The target is a peptidase S24/S26A/S26B/S26C domain-containing protein from Alphaproteobacteria. Its site consists of an exposed strand edge and a neighbouring surface rich in aromatic side chains.

Target sequence: MNMTIINLGQITAGFPSPAADHEHNRLDLLQKLVKKPASTFVFEVQGVSMIQAGIMPGAWLVVDRSITPRNGHTVVAVVNSEFTVKRFGYQDGHPALFSANKKYAPILFKEFDELEIWGVATYCINPLV

Starting 68-residue minibinder: MIKKIISSLEILMEEAYELYLEYIEDKKKRNFYMILFADLYESYYKLGEKYGIKLKQEEAFDMIFYVD

Modelled complex:
Amino acid sequence: MNMTIINLGQITAGFPSPAADHEHNRLDLLQKLVKKPASTFVFEVQGVSMIQAGIMPGAWLVVDRSITPRNGHTVVAVVNSEFTVKRFGYQDGHPALFSANKKYAPILFKEFDELEIWGVATYCINPLV
Amino acid sequence: MIKKIISSLEILMEEAYELYLEYIEDKKKRNFYMILFADLYESYYKLGEKYGIKLKQEEAFDMIFYVD
């Protein structure tokens, strides 16, 4: 589990790690990106609702379920049994989910019975090729 | 003992992910298996930490999930 395991597809790194947890001189992208492995998951973005925030289709989101959502956080939420990426915030003092796409209206928590914040996105890795 | 439980969790996690992929076009079913995988993974990781056992599946990001 080192830099060579940056998964850009079918490559899986559930194999031996060639390095100890710490070397004073090396950059470990996994250690940088994943603070709490037990609560961290990776999603590939398929939608466009956050495109004006720079989250493109095909991007990977590093999502940590142990982080309490706060105003301005990008979150993965479950809305009507579908996982979607939104920005958590407030509208008129009420919690709401916002898209970064002008064609999408905010989602108010009181308007949906099946609305849950699943985790907070900590990194977005956009593909450039 | 506890290593057997950890090994069983690994098998269940792999099965849950295989079912997630099998139902990839059925968003409701695939999301159920995604949630099942995450719950199993949390238990798996906690047991590994509690008993000092090196886990075969150390990071959840080895499994890719999808979001709209």
């Amino acid at each position: 589990m080192n830099m060579t395991i940056i998964n850009l597809g079918q490559i899986t790194a559930g194999f031996p790690s060639p390095a100890a947890d710490h070397e004073h001189n090396r950059l470990d992208l996994l250690q940088k990106l994943v603070k709490k492995p037990a609560s961290t998951f990776v999603f590939e973005v398929q939608g466009v609702s956050m495109i004006q925030a720079g989250i493109m289709p095909g991007a990977w989101l590093v999502v940590d379920r142990s982080i309490t959502p706060r105003n301005g956080h990008t979150v993965v939420a479950v809305v009507n049994s579908e996982f979607t990426v939104k920005r958590f915030g407030y509208q008129d003092g009420h919690p709401a989910l916002f898209s970064a796409n002008k064609k999408y209206a905010p989602i108010l928590f009181k308007e949906f019975d099946e609305l849950e914040i699943w985790g907070v996105a900590t990194y977005c890795i956009n593909p450039l090729v | 003992m506890i290593k057997k439980i950890i090994s069983s969790l690994e098998i269940l996690m792999e099965e849950a992910y295989e079912l997630y992929l099998e139902y990839i076009e059925d968003k409701k079913k695939r999301n159920f298996y995604m949630i099942l995988f995450a719950d199993l993974y949390e238990s798996y990781y906690k047991l590994g930490e509690k008993y000092g056992i090196k886990l075969k599946q150390e990071e959840a990001f080895d499994m890719i999930f999808y979001v709209d």

All structures and outcomes described here are computed, and none has been measured. Initially, the binder's second helix lies across target F41, F83 and W118, and a loop leads into a short strand that pairs with target V42, E44 and Q46. Each design is made from, and compared with, the best so far, called the parent. Residues belong to the binder unless marked as the target's.

Design 1 makes the replacement F65K in the strand, where phenylalanine rests against target F43 and forms backbone hydrogen bonds with target V42 and E44. Computed binding goes down sharply, and the binder can no longer be placed reliably. Lysine probably lacks the nonpolar bulk that supports this pairing.

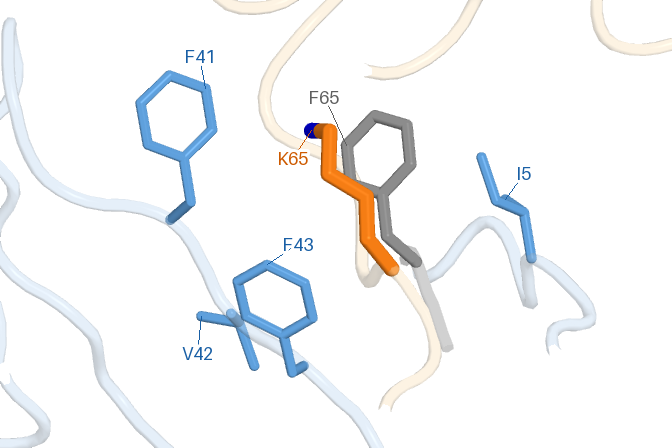
F65K near target F41, V42 and F43, with the old side chain gray, the new one orange and target residues blue. These views use one predicted model apiece and draw its polar contacts as dashes; only those that persist from model to model count as bonds in the text.

Design 2 introduces N31A in the second helix, where asparagine touches target F83 and hydrogen-bonds to the backbone of target S81. Predicted affinity is much higher, and this becomes the parent. Alanine retains the aromatic contact, while K28 reaches target N80 and S81 and R30 hydrogen-bonds to target Q46. A small, helix-favoring residue may seat better here than a polar amide.

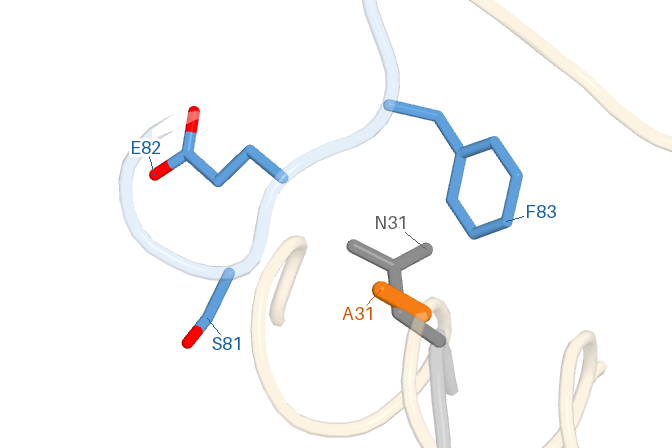
N31A beside target S81, E82 and F83.

Design 3 combines Y17D and E18M in the first helix, at positions without lasting target contact. Computed binding goes down. Neither new residue engages the target, and K28 loses its hydrogen bond to target N80, but the contacts offer no clear explanation.

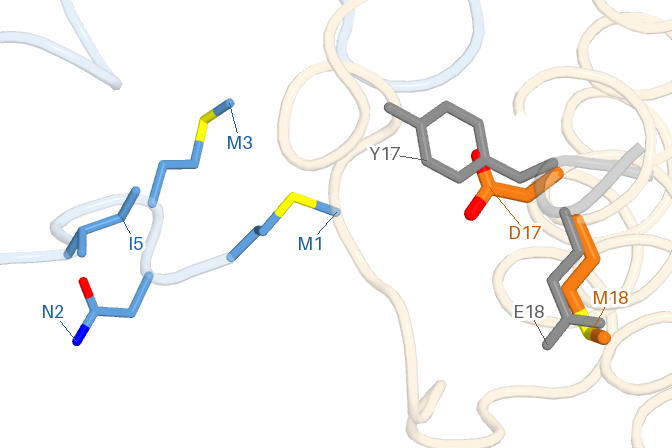
Y17D and E18M with target M1, N2, M3 and I5.

Design 4 carries K28L, F37I, I64F and V67M. In the parent, helical K28 meets target N80, S81 and E82, helical F37 touches target F41, loop residue I64 touches target V42 and W60, and strand residue V67 nestles among target F43, V45, V76, F83 and V85. Predicted affinity is much lower. L28 forfeits a hydrogen bond and a salt bridge, and I37 disengages, whereas F64 keeps its partners and M67 additionally reaches target L61. Lost helix contacts or a crowded pocket could be responsible.

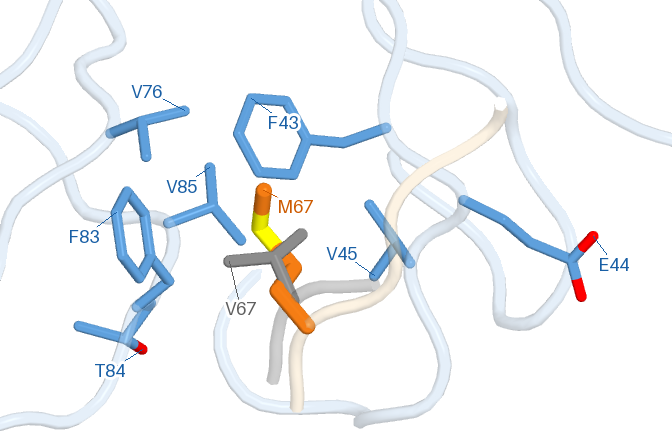
V67M among target F43, V45, V76, F83 and V85.

Design 5 makes Y66L in the strand, where tyrosine lies against target E44 and Q46. Computed binding is essentially unchanged, and the parent stays. Leucine touches only target Q46, suggesting that the ring is dispensable.

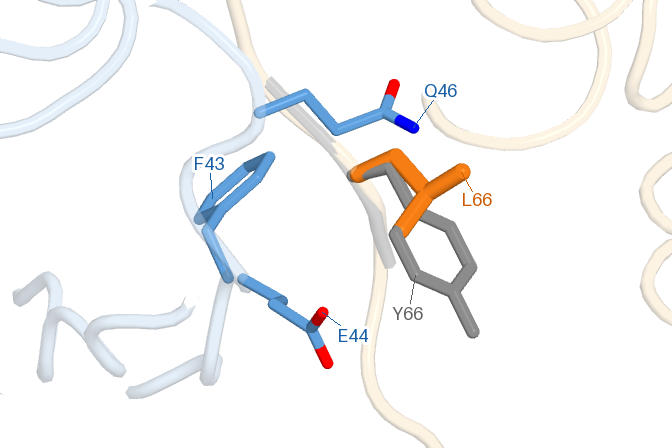
Y66L beside target F43, E44 and Q46.

Design 6 pairs F37Y with E42Y in the second helix, where F37 touches target F41 and E42 forms a salt bridge with target R65. Computed binding goes up, and both replacements join N31A in the parent. Y37 keeps its aromatic partner, Y42 covers target A38, and D39 takes over the salt bridge. Extra packing with the charge pairing preserved may explain the gain, although neither replacement is tested alone.

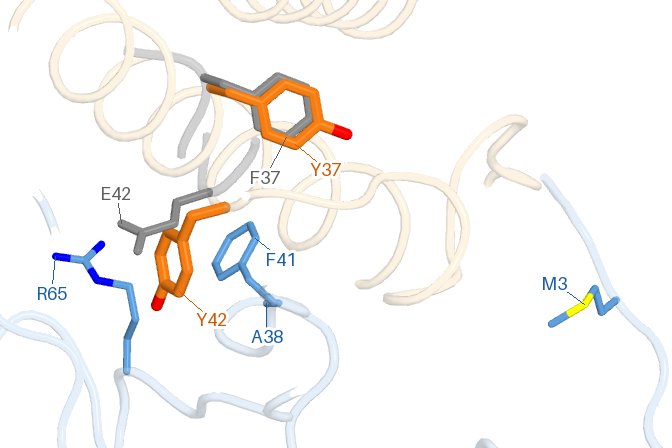
F37Y and E42Y with target A38, F41 and R65.

Design 7 introduces K28M and F65M, where lysine touches target S81 and E82 and phenylalanine touches target F43. Predicted affinity is far lower. M28 loses target E82, while M65 preserves both packing and backbone pairing. The missing charge, the missing ring or both may matter.

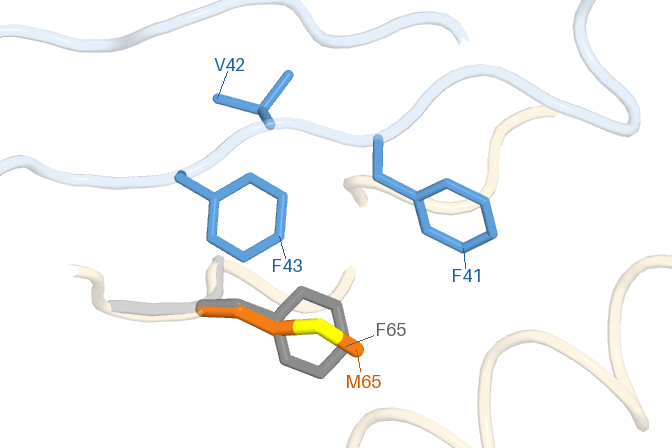
F65M near target F41, V42 and F43.

Design 8 combines Y37L, at the contact with target F41, and V67E, in the pocket lined by target V45, V76 and V85. Computed binding drops steeply, leaving no dependable bound arrangement. Burying a carboxylate among nonpolar groups is the likeliest cause, though Y37L may contribute.

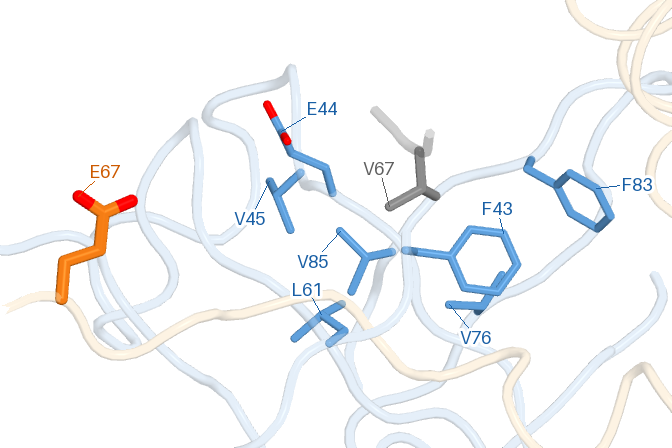
V67E laid onto the parent's pose, among target F43, V45, V76 and V85.

Design 9 makes I35M in the helix and E59R in the loop, at contacts with target F83 and L30, respectively. Predicted affinity is lower. Both new residues keep those partners, and M35 adds target W118, but Y41 leaves target F41 and K46 leaves target A38. The helix may sit less well as a result.

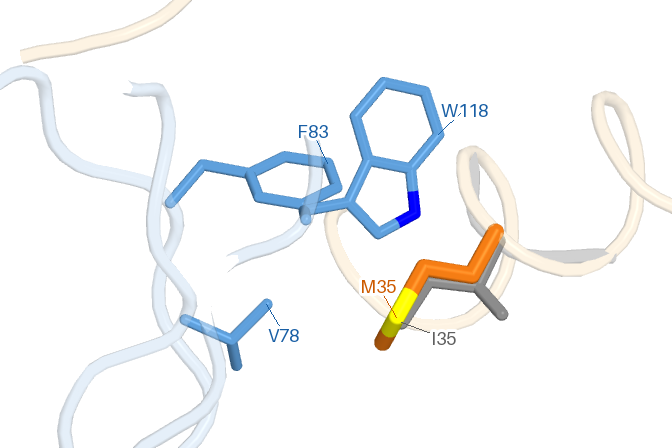
I35M near target V78, F83 and W118.

Design 10 carries A31V, A38N, A60V and F61L. In the helix, A31 faces target F83 and A38 faces target F41 and W118. In the loop, A60 touches target V34 and T40, and F61 touches target L30, L33, V42 and W60. Computed binding goes down markedly. Although N38 hydrogen-bonds to target R65 and V31 adds target E82, V60 disengages, L61 keeps only target L30, and I35 leaves target F83. Enlarging the closely fitted alanines plausibly disturbs the packing.

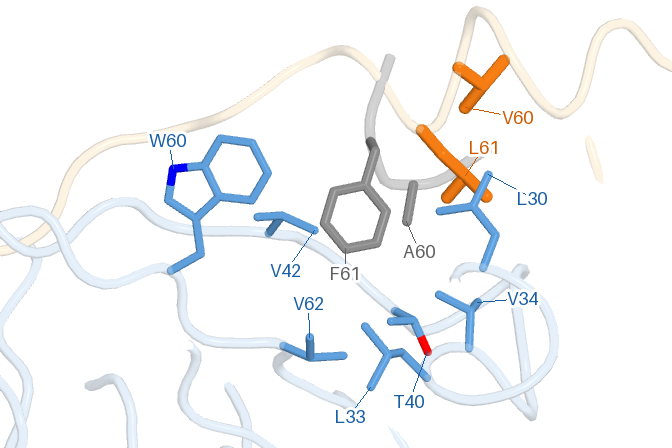
F61L and A60V with target L30, V34, T40 and V42.

Design 11 makes R30Y, replacing a helical arginine that hydrogen-bonds to target Q46. Predicted affinity is lower than the parent's. Tyrosine lies against target E82 and F83 and bonds to the latter's backbone, but K27 and K28 lose their contacts. The ring may gain its place at its neighbours' expense.

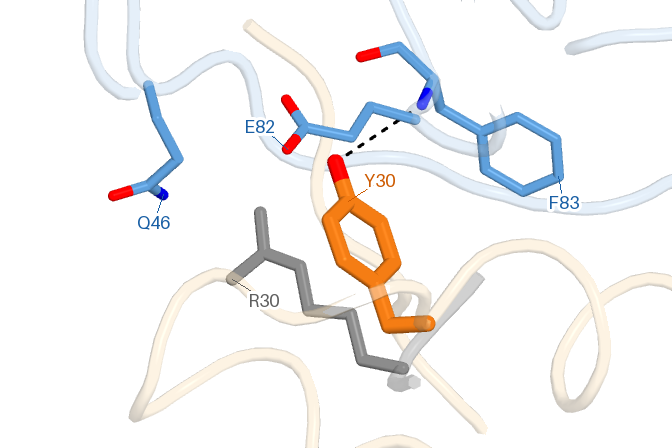
R30Y near target Q46, E82 and F83.

Design 12 introduces K27R, where the helix meets target E82. Computed binding holds about level, and the parent is retained. Arginine makes the same contact, consistent with either long, positive side chain suiting this acidic neighbour.

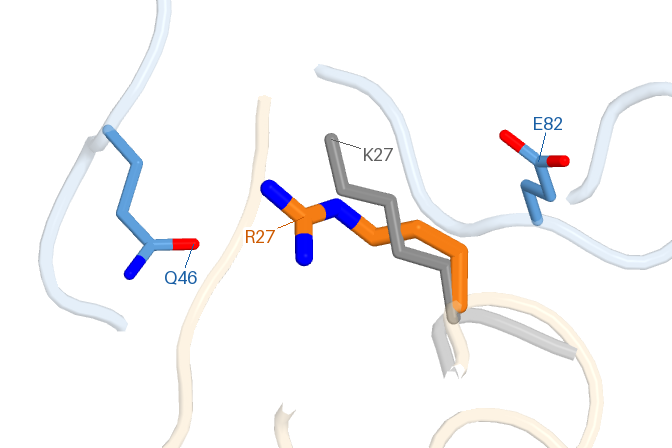
K27R with target Q46 and E82.

Design 13 combines A38H, facing target F41 and W118, with F61H, on the nonpolar patch around target L30 and V42. Predicted affinity is much lower. H38 keeps its partners, but M34 and Y37 lose target F41, and H61 touches only target V34. Bulk at position 38 may displace the helix, and polarity at 61 may add to the cost.

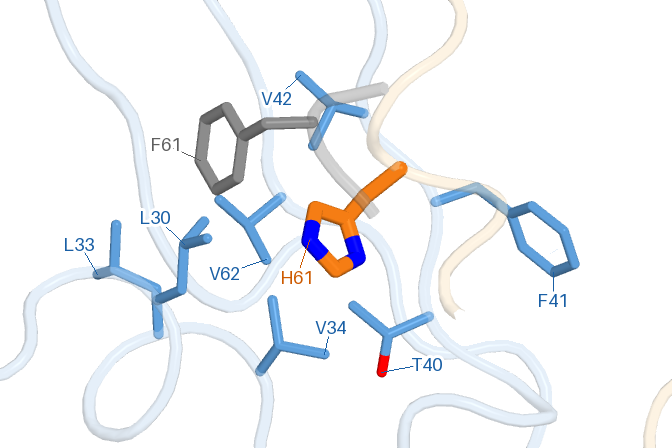
F61H among target L30, L33, V34 and V42.

Design 14 makes K28L, Y45F, A60N and F65K. K28 touches target S81 and E82, helical Y45 target P37 and A38, A60 target V34 and T40, and F65 target F43. Computed binding goes far down. F45 keeps its contacts and N60 bonds to the backbone of target T40, but L28 loses target E82 and K65 no longer pairs with target V42. Given design 1, F65K is the leading suspect.

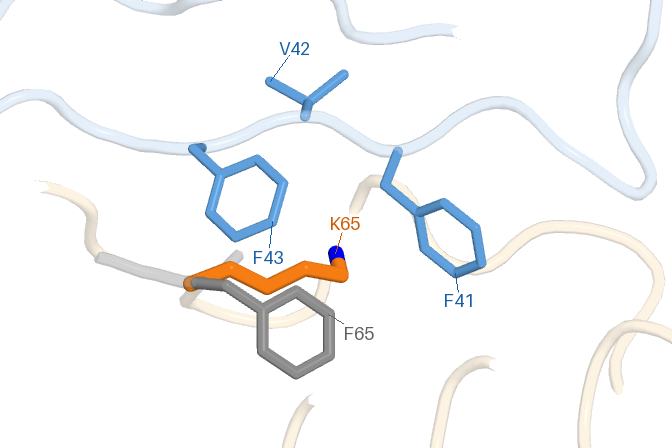
F65K beside target F41, V42 and F43.

Design 15 tests F61L alone, where the ring touches target L30, L33, V42 and W60. Predicted affinity is about the same, so the parent stays. Leucine meets target L30, V34 and V42, apparently an adequate substitute. This points to the alanine replacements as the likelier problem in design 10.

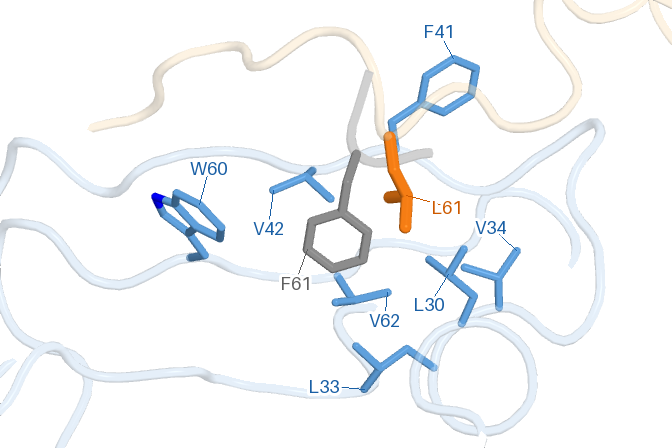
F61L among target L30, V34, V42 and W60.

Design 16 combines E58K, E59L and F61A in the loop with Y66L in the strand. E58 has no stable partner, E59 touches target L30, F61 covers the nonpolar patch, and Y66 meets target E44 and Q46. Computed binding goes up, and all four are kept. K58 hydrogen-bonds to target N2, L59 rests on target P37, A61 on target V34 and L66 on target Q46. Since Y66L alone made little difference earlier, a resettled loop probably supplies the gain, but no single replacement can be credited.

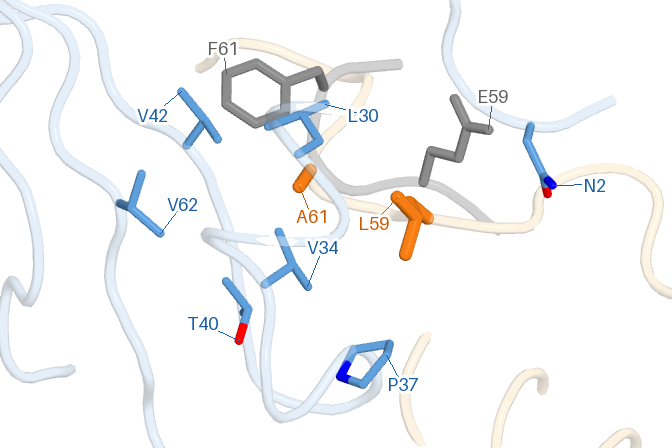
F61A and E59L with target L30, V34, P37 and V42.

Design 16 is the best overall, with much higher predicted affinity than the start and a confidently modelled interface. It carries N31A, F37Y, E42Y, E58K, E59L, F61A and Y66L.

Final sequence: MIKKIISSLEILMEEAYELYLEYIEDKKKRAFYMILYADLYYSYYKLGEKYGIKLKQKLAADMIFLVD

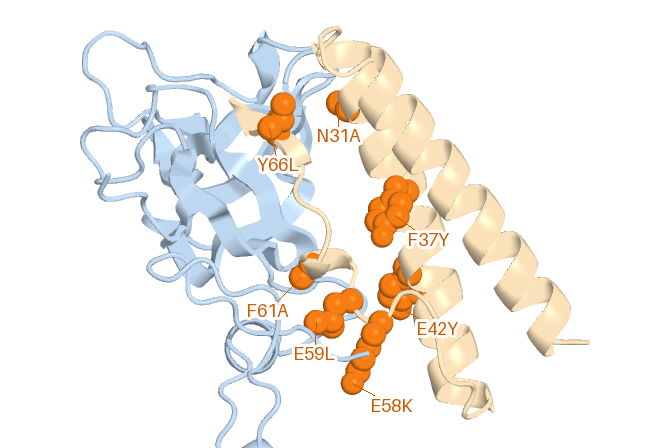
The final complex, with the target pale blue, the binder pale orange and side chains that differ from the start as orange spheres.

The predictions favor a binder that pairs a strand with the target's exposed edge, placing phenylalanine at 65 against target F43 and a compact nonpolar residue at 67 in the adjoining pocket. On the helix, they favor alanine at 31, the clearest single gain, and a small residue at 38. M34, I35 and tyrosines at 37, 41, 42 and 45 cover the surrounding nonpolar surface, while D39 pairs with target R65. Positive side chains at 27, 28 and 30 appear to suit the region around target E82 and Q46. Positions 61 and 66 need no aromatic ring.

The predictions disfavor lysine at 65 and tyrosine at 30. They also argue against a charge at 67, larger residues at 38 or 60, and removal of K28, although that evidence comes only from combined replacements.